Scientist: The target is a GAF domain-containing protein from Comamonadaceae: MSTAVATPVHEFEQVLRTEGVVAGLRFLNQRVEHRCTAIYRLEAMTVRNLYLYDREGALLPESLGVVPLDDSFCQHAIREGAFLTDDSRVDSRVDGSPFKGVVLAYHGIPLVDKNGELFGTLCHFDFEPRRLSDQEFEFLHEAARVLSTHL

The starting design is a 90-residue minibinder: MSEEELEKRAKEILEKARKKERVKLDIEDYEVLMEVIKSSGKFSFKKLPIFRFAVYVDEEGRIYLITVDVDKKDEKIEGVWINELYYFSQ

How does it sit?

Colleague: Every structure and outcome here is computed, with no binding measured. The binder lays its strands against the target. Binder F51 rests on target I78 and R79, while T67 and D69 hold that arginine through a backbone hydrogen bond and a salt bridge. Binder F53 and V55 cover target L118, and Y86 hydrogen-bonds to the backbone of target P110.

Scientist: The first round changes E to K at position 21, in a loop. What happens?

Colleague: The ranking is essentially unchanged. Neither side chain holds a contact with the target, which may be why reversing the charge matters little. The starting design stays.

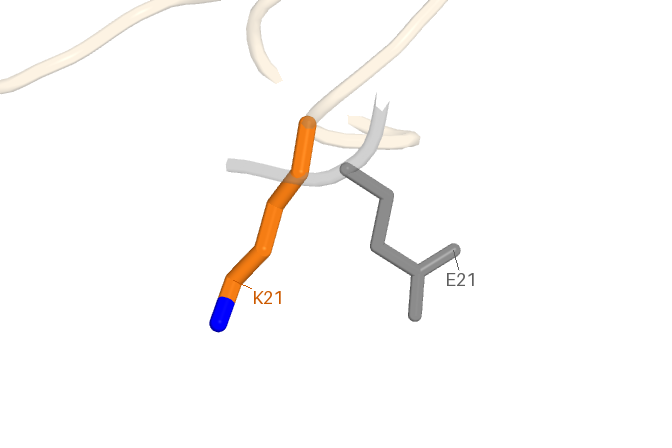
E to K at position 21, with no target residue near enough to draw; close-ups show old side chains gray, new ones orange and target residues blue. These views use one predicted model apiece and draw its polar contacts as dashes; the description keeps to bonds found in a majority of the models.

Scientist: What about K to R at position 42, in a loop, with I to A at position 63, on a strand?

Colleague: The pair is predicted to strengthen binding and becomes the best design so far. R42 settles against target N115, which lysine only grazed, while A63 mostly withdraws from target V112. Binder V55 shifts from target L118 to G116, and V57 reaches K114. The fit to that target loop may improve, though neither substitution can be credited alone.

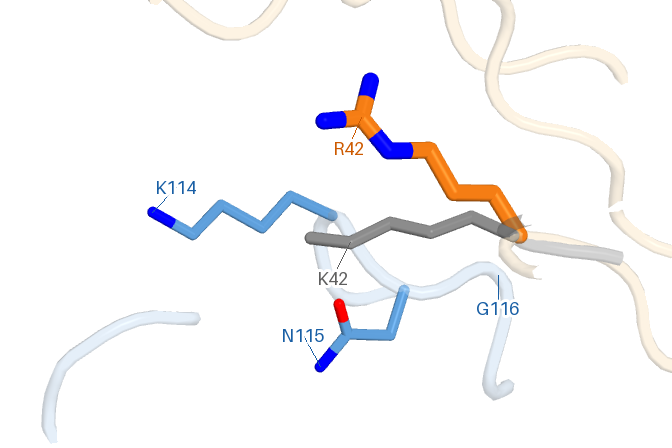
K to R at position 42, beside target K114, N115 and G116.

Scientist: And S to P at position 89, in the tail loop?

Colleague: It ranks about level and is not kept. Proline touches target R145, where serine had no lasting contact, but this brings no evident advantage.

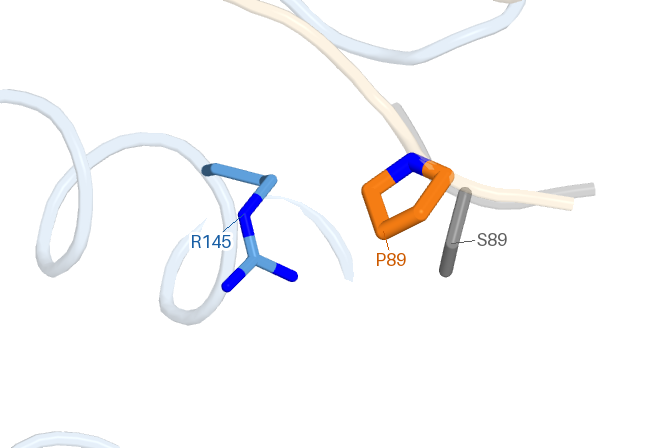
S to P at position 89, near target R145.

Scientist: Next door, F to M at position 88?

Colleague: That is expected to be a weaker binder, so phenylalanine stays. Its ring spans target V112, D113, K114 and R145. Methionine reaches only V112 and S148, suggesting that a flexible chain fills this space less well.

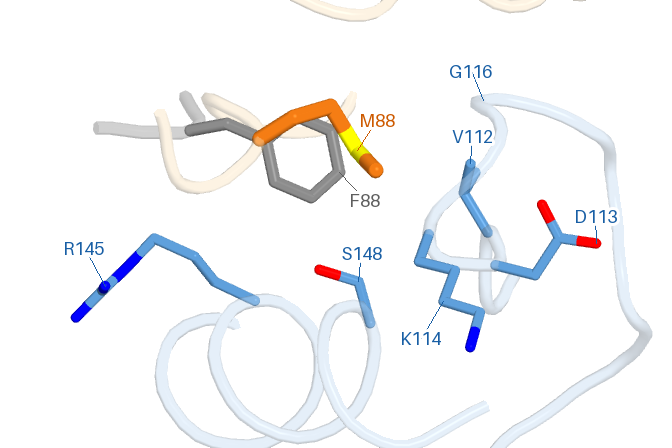
F to M at position 88, among target V112, D113, K114, R145 and S148.

Scientist: How about L to D at position 48, on a strand, and I to R at position 50, in a loop?

Colleague: The design ranks far worse, and its placement becomes uncertain. Both original side chains lie against target L69, so putting charges on this greasy patch is a plausible cause.

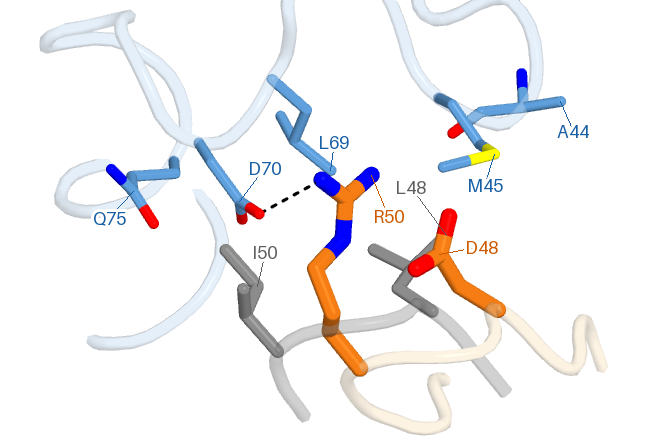
L to D at position 48 and I to R at position 50, near target M45, L69 and Q75.

Scientist: What does F to P at position 88 do?

Colleague: It is predicted to weaken binding greatly, leaving no reliable binding arrangement. Proline probably cannot replace the ring's reach from target V112 to R145, and it also constrains the backbone.

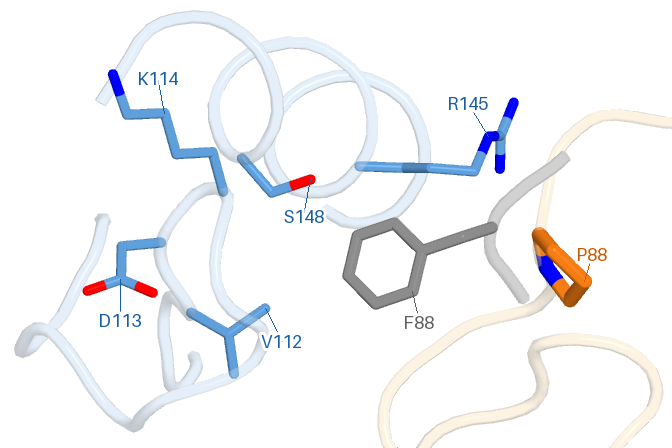
F to P at position 88, with target V112, K114 and R145.

Scientist: Now two strand substitutions, R to D at position 22 and V to I at position 57?

Colleague: Together they rank worse and are dropped. D22 loses arginine's contact with target E80, perhaps through charge repulsion, and I57 loses valine's contact with target K114. Either could be responsible.

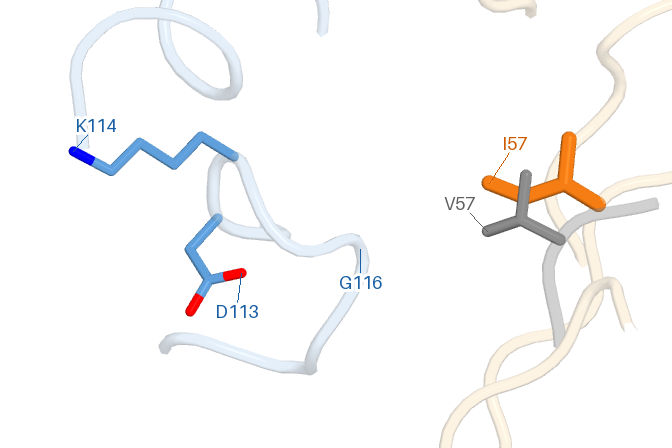
V to I at position 57, near target D113, K114 and G116.

Scientist: And E to H at position 84, on a strand?

Colleague: It ranks better, making this the best design so far. Neither residue engages the target, so any effect is probably indirect. Elsewhere, binder V55 regains target L118 and binder L65 meets target P110.

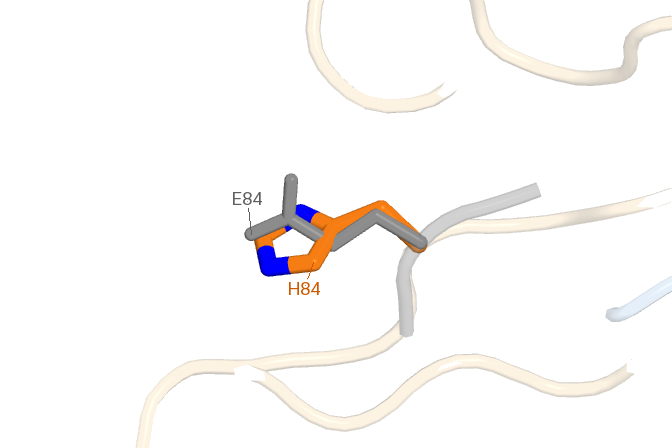
E to H at position 84, with no target residue near enough to draw.

Scientist: The next round has R to M at position 42 and L to M at position 85, on that same strand.

Colleague: A much weaker binder is expected. M42 still meets target N115, and M85 still meets target P110 and V112. However, the backbone hydrogen bonds from binder S44 to target G116 and from binder Y86 to target P110 disappear, hinting at a shifted fit.

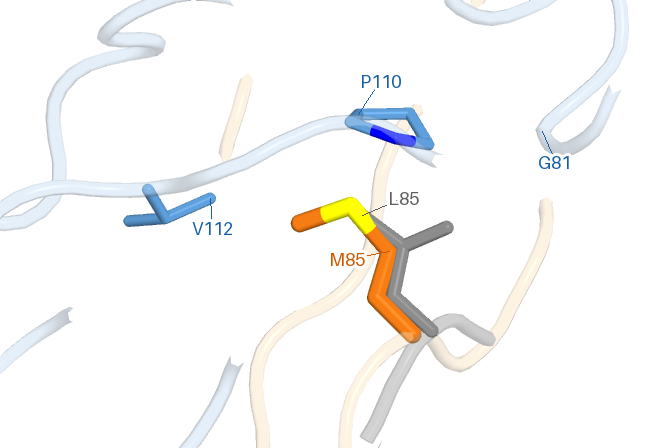
L to M at position 85, beside target G81, P110 and V112.

Scientist: What about R to Q at position 22 with Y to F at position 86?

Colleague: This ranks far worse. Q22 gives up the salt bridge to target E80 and the hydrogen bond to R79's backbone. F86, lacking the hydroxyl, loses the bonds to the backbone of target P110 and V112 and touches only H141. Both losses could matter.

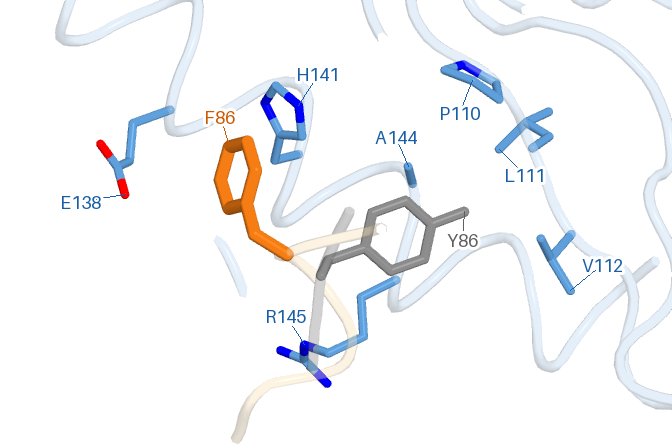
Y to F at position 86, among target P110, V112, H141, A144 and R145.

Scientist: Suppose E to K at position 21 and S to P at position 89 come together?

Colleague: They are predicted to strengthen binding, and both join the best design so far. K21 remains clear of the target, and P89 again touches target R145. Each was neutral alone in an earlier design, and the contacts don't explain the difference.

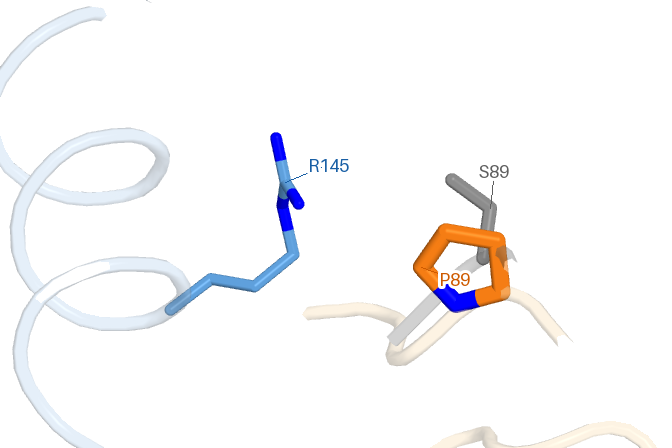
S to P at position 89, alongside target R145.

Scientist: Then I to N at position 50, with Y to F at position 87, on a strand?

Colleague: The ranking falls sharply. Isoleucine lies across target L69, D70 and Q75, whereas asparagine only brushes R79. Either ring at 87 just skims target R145, so lost hydrophobic contact at 50 is the likelier cause, though it is not isolated.

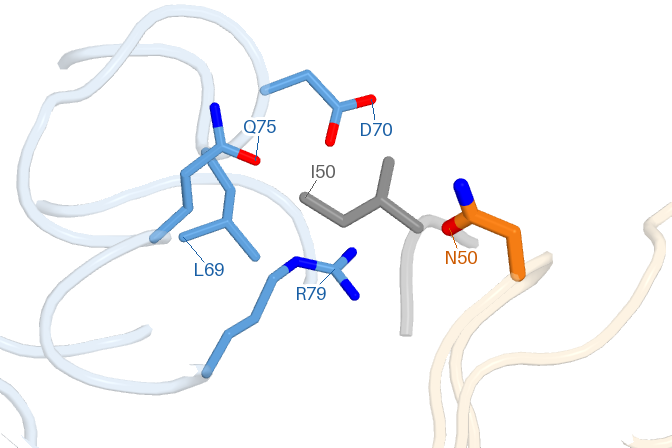
I to N at position 50, near target L69, D70, Q75 and R79.

Scientist: And P to I at position 49, in a loop, with F to Y at position 51, on a strand?

Colleague: These are predicted to weaken binding severely. I49 keeps the contact with target M45. Y51 gains a hydrogen bond to target Q75 but leaves I78, and binder R42, S44 and V57 lose contacts with the target's K114 to G116 loop. The new bond apparently cannot compensate.

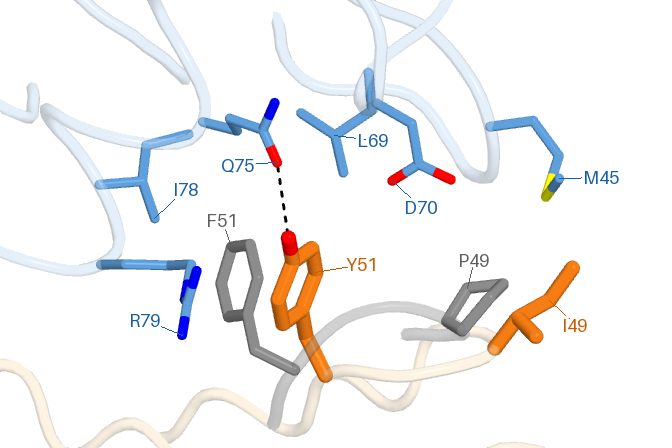
P to I at position 49 and F to Y at position 51, with target M45, Q75, I78 and R79.

Scientist: What about F to W at position 51 and V to T at position 57?

Colleague: That design is expected to be a far weaker binder. Tryptophan adds target L69 and Q75 to I78 and R79, but T57 lets go of target K114, and binder R42, S44 and V55 lose contacts on the same loop. Extra bulk may displace the binder, or the polar threonine may fit poorly.

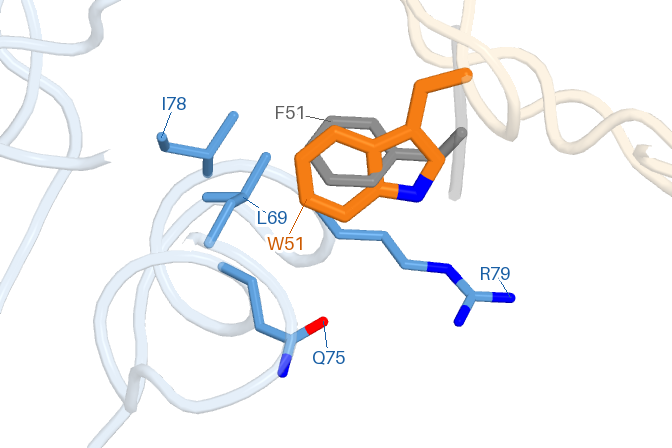
F to W at position 51, against target L69, Q75, I78 and R79.

Scientist: How do R to Y at position 42 and F to K at position 88 fare?

Colleague: They rank far worse. Y42 leaves target N115, and K88 merely grazes target E142 and R145. Lysine beside target K114 and R145 is probably a poor replacement for the ring, consistent with the other substitutions at 88.

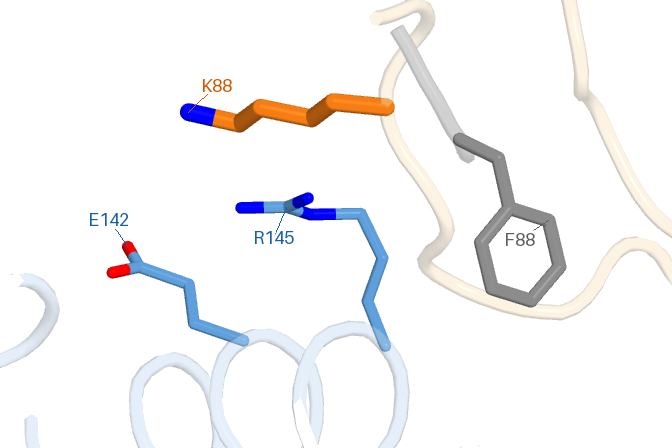
F to K at position 88, near target E142 and R145, with the old binder laid onto the new pose.

Scientist: And G to P at position 41, in a loop, with E to L at position 78, on a strand?

Colleague: The pair ranks better and is kept. Position 41 only brushes target N115 either way, and 78 stays off the interface, while binder L48 and I50 gain contact with target M45. Proline might stiffen the loop, but the contacts leave the cause open.

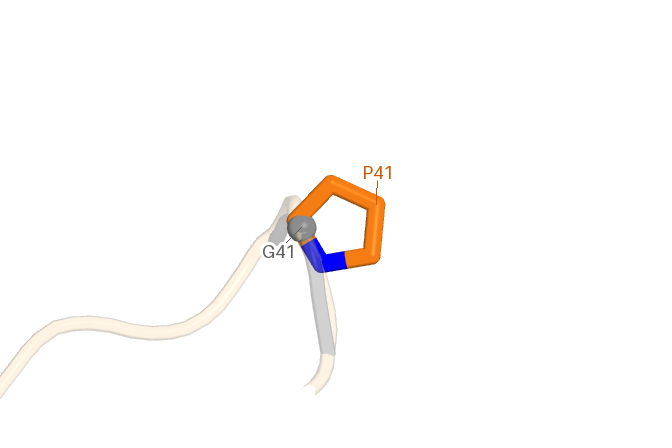
G to P at position 41, with no target residue near enough to draw.

Scientist: Which design is best overall?

Colleague: That last one, which ranks far better than the start and has a confidently predicted interface. It carries K21, P41, R42, A63, L78, H84 and P89: MSEEELEKRAKEILEKARKKKRVKLDIEDYEVLMEVIKSSPRFSFKKLPIFRFAVYVDEEGRAYLITVDVDKKDEKILGVWINHLYYFPQ

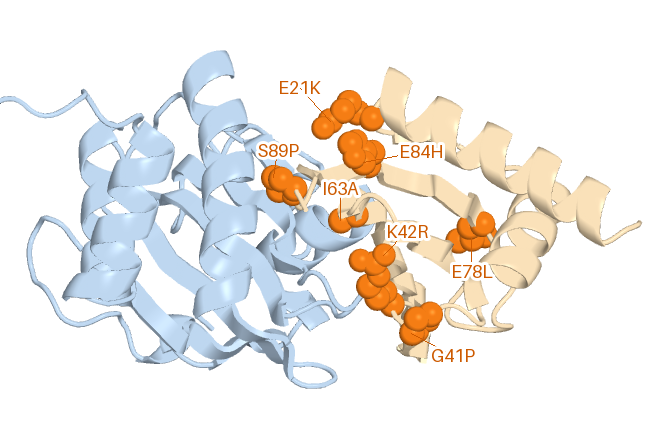
The final complex, with the target pale blue, the binder pale orange and side chains that differ from the start as orange spheres.

Scientist: So what does this target want from a binder?

Colleague: The predictions favor hydrophobic binder residues at 48 to 51 against target M45, L69 and I78, with F53 and V55 covering target L118. Around target R79 and E80, they favor binder R22, T67 and D69 for hydrogen bonds and complementary charge. Binder R42, S44 and V57 hold the target's K114 to G116 loop, where contacts often vanish in poorer designs. Binder L85 and Y86 meet target P110 and V112, with tyrosine supplying hydrogen bonds.

The best isolated evidence supports phenylalanine at 88, over methionine or proline. Paired substitutions suggest avoiding charged or polar residues at 48 and 50, larger rings at 51, and loss of the arginine at 22 or the hydroxyl at 86.